Student: What is the target?

Tutor: It is a DUF465 domain-containing protein from a Candidatus Bathyarchaeota archaeon, possibly just one domain of it. The site is a helical surface mixing charged and hydrophobic side chains.

Student: The target sequence is: MSALMAGDKRVEREYRRLLKERDRLVDELRDLKKRYEKGEMDEETYQRNRYDLERRIVEVMDRITQLKFLLGAG

The starting binder, a nanobody, is: QVQLQESGGGLVQAGGSLRLSCAASGRTSIINAMGWFRQAPGKEREFVTAIDLDGGSTNYADSVKGRFTISRDNAKNTAYLQMNSLKPEDTAVYYCAGRIVRSSSPEDEYDYWGQGTQVTVSS

Predicted structure:
Amino acid sequence: MSALMAGDKRVEREYRRLLKERDRLVDELRDLKKRYEKGEMDEETYQRNRYDLERRIVEVMDRITQLKFLLGAG
Amino acid sequence: QVQLQESGGGLVQAGGSLRLSCAASGRTSIINAMGWFRQAPGKEREFVTAIDLDGGSTNYADSVKGRFTISRDNAKNTAYLQMNSLKPEDTAVYYCAGRIVRSSSPEDEYDYWGQGTQVTVSS
Repeated sequence: MSALMAGDKRVEREYRRLLKERDRLVDELRDLKKRYEKGEMDEETYQRNRYDLERRIVEVMDRITQLKFLLGAG
Repeated sequence: QVQLQESGGGLVQAGGSLRLSCAASGRTSIINAMGWFRQAPGKEREFVTAIDLDGGSTNYADSVKGRFTISRDNAKNTAYLQMNSLKPEDTAVYYCAGRIVRSSSPEDEYDYWGQGTQVTVSS
């Protein structure tokens, strides 16, 4: 339950910031894959960095969902 | 990590039907769209159809509109491709794919791919 009507502007700004952060992390993940396919890193390094990026993307997406609910409830 | 596994491919006569399945496993919450691509021998891989996992919006290549239907079972993390009125031209390896949707940028590439399942349509 949330009553963030007085804070809707701040919630909306954070939501937009998180969308940009998600997009940046996705671009980084796709760049990592391209570099691996070019032979610029070994598989262990690729898998470790991929796992970390995917974890961070999920965390951001979870937060986006929370804020989206708050904005929809207002 | 996300793994995608296709099933349901095979040999079918022209005019027949097949249903393909794509089961997603692992960290599946990272994907929010699933789609199907196909690649015939000597051709580039081409888009067939996709479904947005949040809103259920679908998109189809013109060559399959009215014949193919994509759907999803959210509880099973599985997408389905119902293929009706099959033609020899539909013969291909069919790949399931998943993607992370970005902000309103519409032409994202797909991030996760299955190994493919062969569909062969005979005369």

How should I read the results?

Tutor: All structures and effects here are predictions from a model, with no experiment behind them. Numbering runs sequentially along each chain, without an antibody scheme. Each mutant is built on the current lead, initially the starting nanobody, and compared with it.

Student: What does Ile100→Met do in the binder's CDR3 loop?

Tutor: Computed binding goes up, and this mutant becomes the current lead. Isoleucine packs against target Val26 and Ile57; methionine keeps Val26 and trades Ile57 for Leu29 and Arg30. Its longer, flexible chain probably fits this patch better. Binder Val101 also gains contact with target Met61, and binder Asp111 a backbone hydrogen bond with target Lys33.

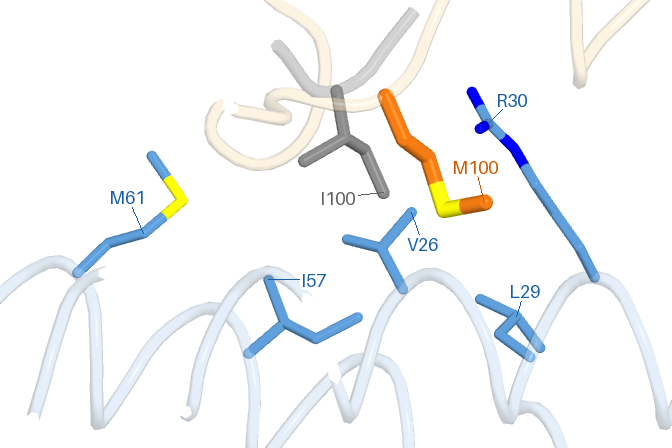
Ile100→Met, with the old side chain gray, the new one orange and target Val26, Leu29, Arg30, Ile57 and Met61 blue. Throughout, dashed lines are the polar contacts of just the one model drawn; the text follows the consensus of the predictions, so the two can differ.

Student: And Glu109→Asp, also in CDR3?

Tutor: Computed binding goes down, so Glu109 stays. Glutamate packs against target Arg30 and forms a salt bridge with it, whereas aspartate hardly reaches it. The charge is the same, but the chain is apparently one carbon too short. Binder Ser103 also loses its hydrogen bond to target Arg22.

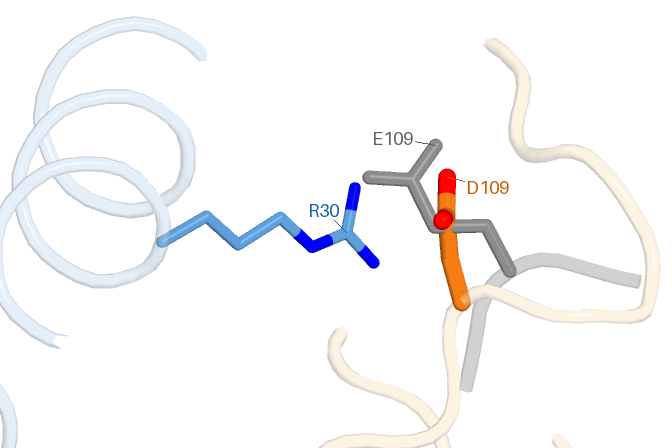
Glu109→Asp beside target Arg30.

Student: What about Val101→Asn in that loop?

Tutor: Computed binding is about the same, and the current lead keeps valine. Both residues rest against target Arg22 and Met61. Asparagine adds hydrogen bonds to Arg22, which may only repay the cost of pulling a polar group out of water.

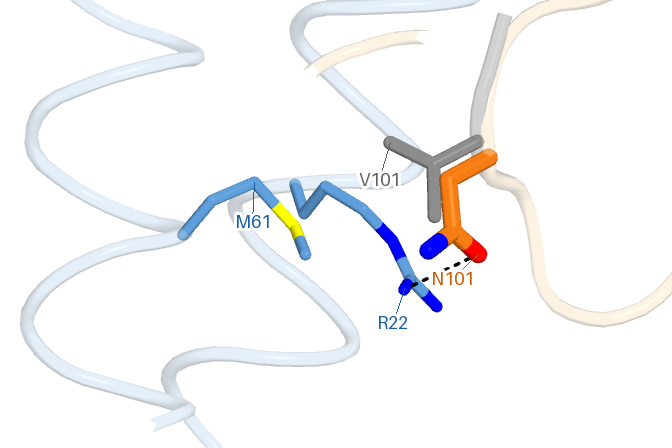
Val101→Asn with target Arg22 and Met61.

Student: How does Arg27→Val in CDR1 fare?

Tutor: It raises computed binding, so Val27 joins Met100 in the current lead. Arginine hydrogen-bonds to target Tyr51 and lies against Tyr51, Glu54 and Arg55; valine only grazes Glu54 and Val58. Binder Tyr112 loses its hydrogen bond to target Glu54 too. Fewer contacts don't explain a gain, though removing a positive charge near target Arg55 might help.

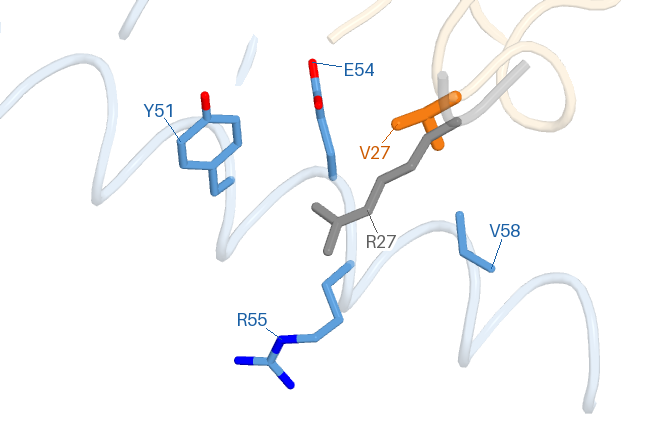
Arg27→Val with target Tyr51, Glu54, Arg55 and Val58.

Student: What happens with Asn32→Tyr in CDR1?

Tutor: Computed binding drops sharply, and the mutation is discarded. Asparagine has no stable contact with the target, while tyrosine lies against target Arg22 and hydrogen-bonds to it and Asp23. However, binder Met100 loses target Val26, binder Val101 shifts from target Arg22 and Met61 to Arg30, and binder Arg102 nears the like-charged target Arg22. The ring seems to displace CDR3.

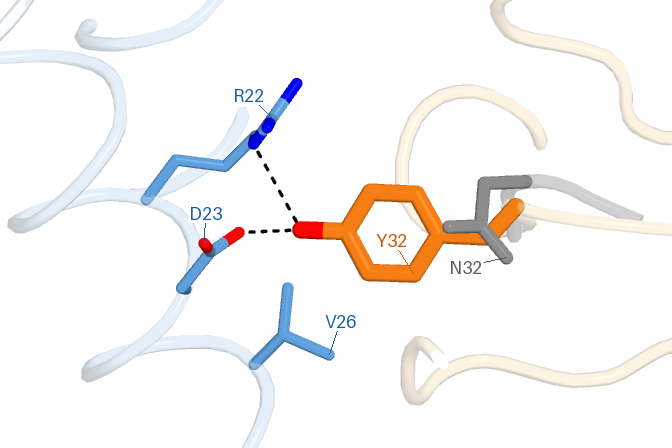
Asn32→Tyr with target Arg22, Asp23 and Val26, the old binder overlaid on the new pose.

Student: And Ser103→Tyr in CDR3?

Tutor: Here computed binding goes down, so serine stays. Serine hydrogen-bonds to target Arg22 and Asp23, with a further backbone bond to Asp23. Tyrosine merely brushes both, probably because its hydroxyl sits too far from the backbone. Binder Ser105 also loses its hydrogen bond to target Arg30.

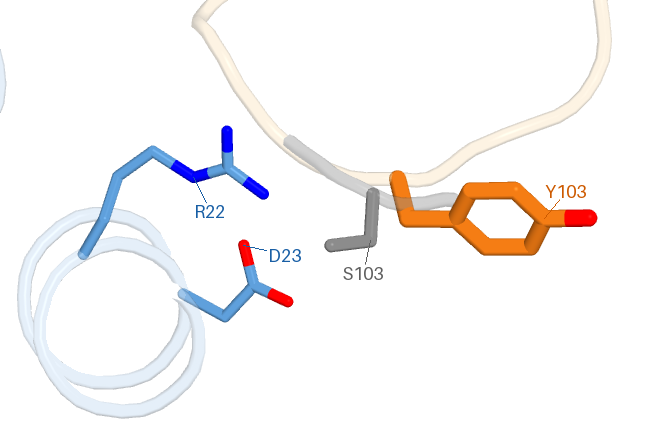
Ser103→Tyr with target Arg22 and Asp23.

Student: What about Ser103→His?

Tutor: Computed binding falls steeply, leaving the current lead unchanged. Histidine keeps the backbone bond to target Asp23 and packs against Leu19 and Asp23, but serine's side-chain bonds vanish, as does binder Ser105's bond to target Arg30. A new salt bridge from binder Asp54 to target Lys68 evidently doesn't compensate.

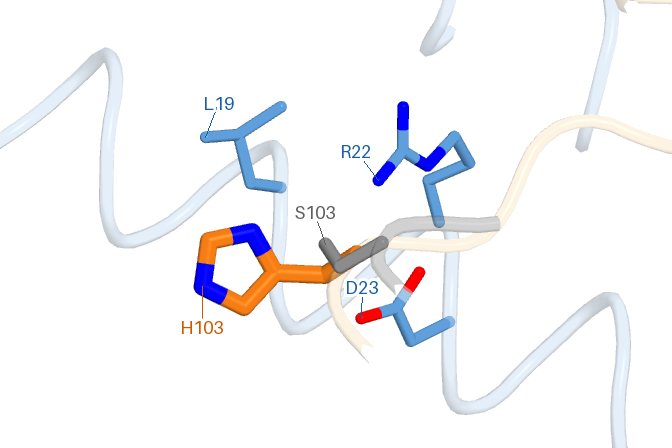
Ser103→His with target Leu19, Arg22 and Asp23.

Student: What does Ser29→Ala do in CDR1?

Tutor: It leaves computed binding essentially level and isn't carried forward. Serine only skims target Val58 and Met61, and alanine skims Met61, so the hydroxyl seems to contribute little.

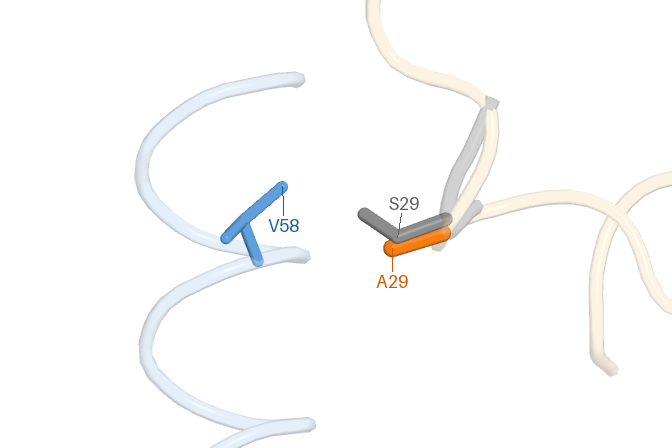
Ser29→Ala near target Val58.

Student: And Ser105→Gly in CDR3?

Tutor: Computed binding goes down, and Ser105 is retained. Serine hydrogen-bonds to target Arg30, whereas glycine makes no lasting contact. The missing bond is the likely cause, although glycine could also loosen the loop.

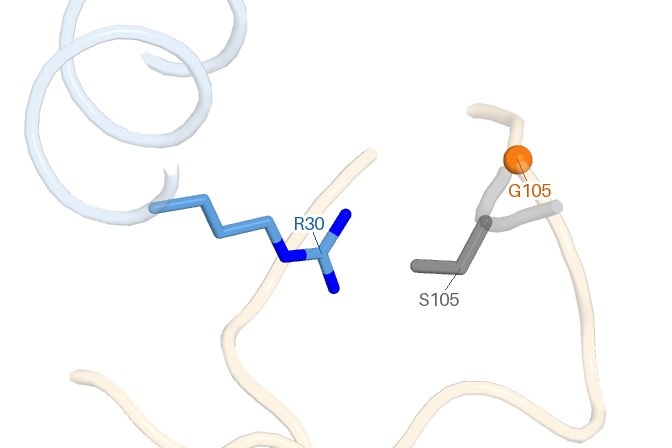
Ser105→Gly near target Arg30.

Student: What about Met100→Ile, now that the binder has Val27?

Tutor: Computed binding goes down a long way, so methionine stays. Isoleucine holds target Val26 but lets go of Leu29 and Arg30, and binder Gln1 loses its backbone bond with target Glu54. CDR1 gains contacts with target Val58 and Met61, but these apparently can't replace methionine's reach.

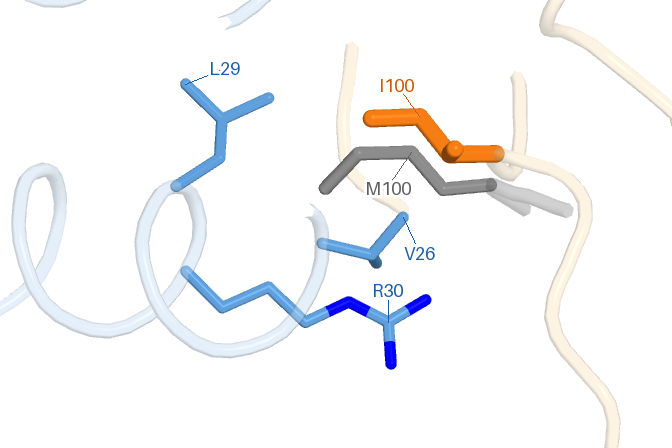
Met100→Ile with target Val26, Leu29 and Arg30.

Student: How does Ile30→His in CDR1 turn out?

Tutor: It lowers computed binding and is set aside. Isoleucine packs against target Ile57; histidine touches both Ile57 and Val58, but a polar ring probably suits this greasy patch less. Binder Tyr112 regains its hydrogen bond to target Glu54, while binder Gln1 and Ser103 lose theirs to target Glu54 and Arg22, respectively.

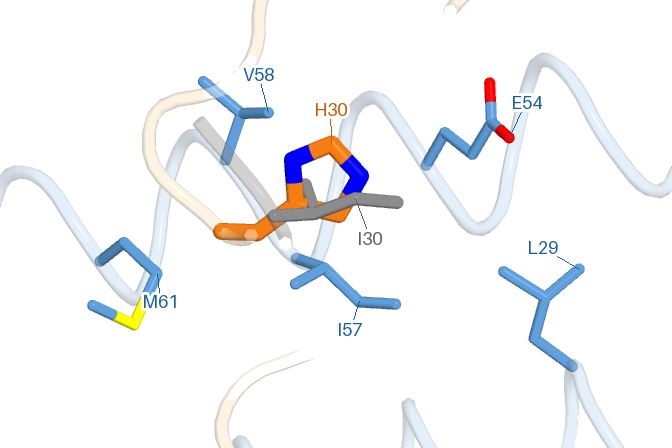
Ile30→His with target Leu29, Glu54, Ile57, Val58 and Met61.

Student: And Met100→Val?

Tutor: Computed binding goes down, so the current lead stands. Of methionine's three target partners, valine keeps only Val26, suggesting that hydrophobicity without length is insufficient. Binder Val2 gains backbone bonds with target Arg50 and Glu54, while binder Gln1 slips off Arg50.

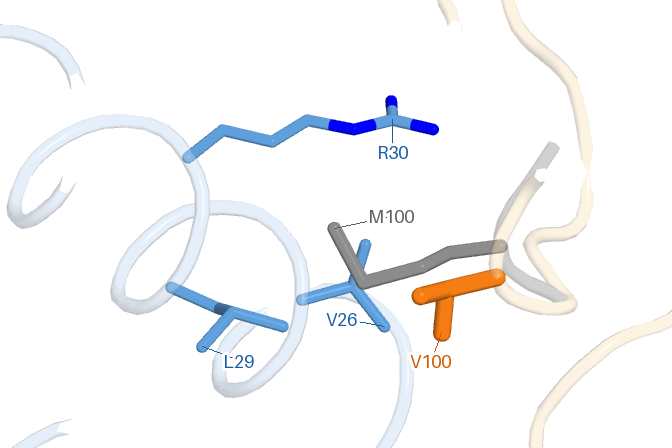
Met100→Val with target Val26, Leu29 and Arg30.

Student: What about Met100→Ala?

Tutor: This lowers computed binding, and Met100 remains. Alanine likewise touches only target Val26, and binder Asp111 loses its backbone bond with target Lys33. All three shorter replacements miss target Leu29 and Arg30, though the contacts don't explain why isoleucine costs the most.

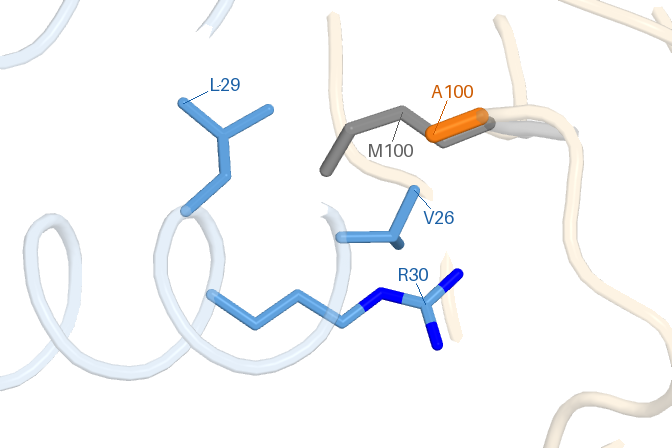
Met100→Ala with target Val26, Leu29 and Arg30.

Student: What does Val101→Ser do?

Tutor: Computed binding barely moves, so valine stays. Serine preserves the packing against target Arg22 and Met61 and adds a backbone hydrogen bond with Arg22. Together with asparagine, this suggests the position accepts modestly sized side chains, polar or not.

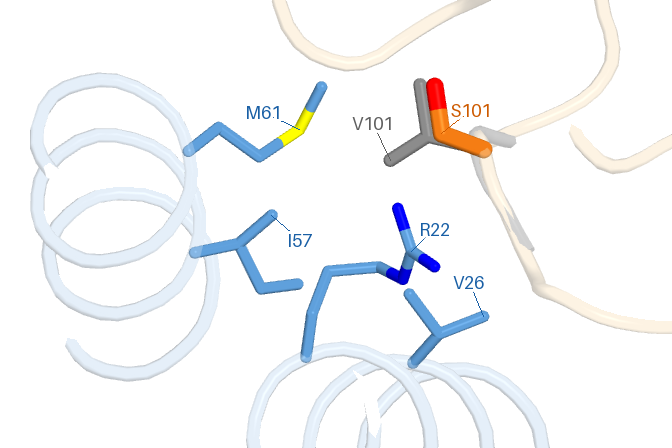
Val101→Ser with target Arg22, Val26, Ile57 and Met61.

Student: And Asp111→Gln in CDR3?

Tutor: Computed binding plunges, and aspartate is kept. Aspartate packs against target Arg30, forms a salt bridge with it and makes a backbone bond with target Lys33. The mutant can't be placed reliably on the target, so its contacts are unknown. Losing a negative charge beside two positive residues is a plausible cause, though glutamine is also longer.

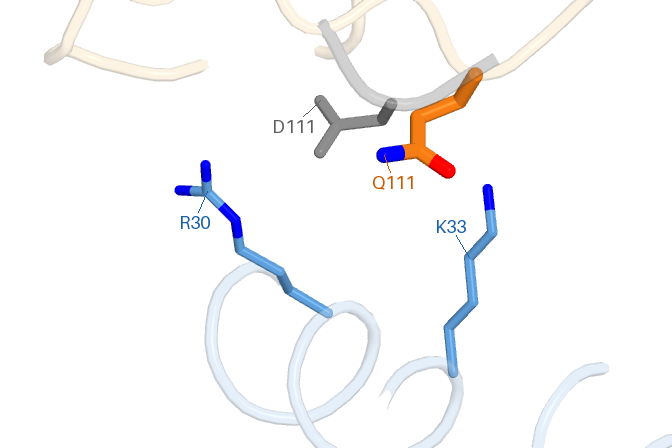
Asp111→Gln with target Arg30 and Lys33.

Student: How about Ser29→Val?

Tutor: Computed binding holds roughly steady, and serine stays. Like serine, valine only brushes target Val58 and Met61, so the position appears peripheral. Binder Met100 picks up contact with target Lys33, without evident benefit.

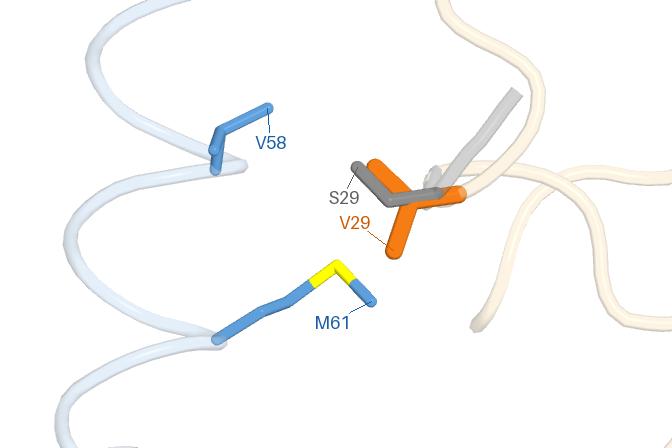
Ser29→Val with target Val58 and Met61.

Student: And Ser103→Asn?

Tutor: Computed binding goes down sharply, so the mutation is dropped. Asparagine loses all of serine's hydrogen bonds to target Arg22 and Asp23 and just grazes Arg22. Binder Arg102 stops packing against target Asp23, and binder Ser105 again loses target Arg30. All three larger polar replacements break that Ser105 bond, suggesting that serine's small size helps seat the loop.

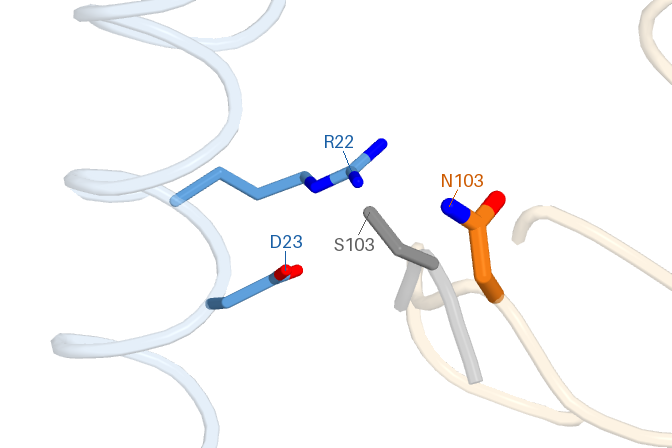
Ser103→Asn with target Arg22 and Asp23.

Student: Which design is best overall?

Tutor: The one carrying Ile100→Met and Arg27→Val. Its computed binding is far above the starting nanobody's, and its interface is predicted with confidence.

Its sequence is: QVQLQESGGGLVQAGGSLRLSCAASGVTSIINAMGWFRQAPGKEREFVTAIDLDGGSTNYADSVKGRFTISRDNAKNTAYLQMNSLKPEDTAVYYCAGRMVRSSSPEDEYDYWGQGTQVTVSS

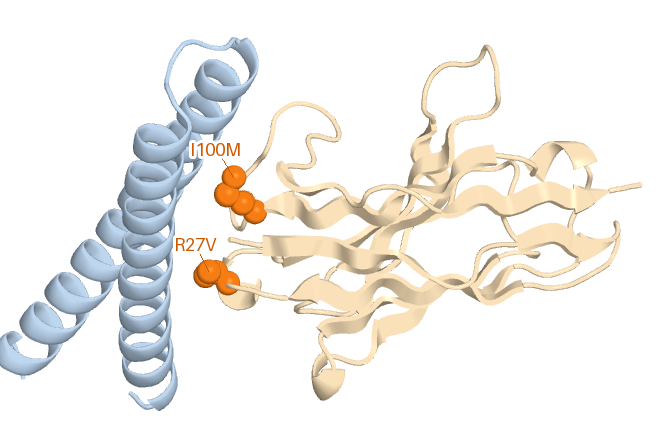
The final complex, with the target pale blue, the binder pale orange and the side chains at Ile100→Met and Arg27→Val as orange spheres.

Student: So what does this target want from a binder?

Tutor: The predictions favor an interface carried mainly by CDR3. Binder position 100 needs a long, flexible hydrophobic chain like methionine, spanning target Val26, Leu29 and Arg30. Target Arg30 is best surrounded by binder Glu109, Asp111 and Ser105, supplying negative charges and a hydroxyl at the right distances. Binder Ser103 suits target Arg22 and Asp23. Binder Arg102 forms a salt bridge with target Asp27, though no mutant probes it.

In CDR1, the predictions prefer isoleucine to histidine at binder position 30, against target Ile57, and valine to arginine at 27. Binder positions 29 and 101 tolerate the small changes tried. They argue against shortening 100 or 109, replacing the acid at 111, removing the hydroxyl at 105, enlarging 103 or putting a bulky ring at 32, where new contacts come at the expense of existing ones.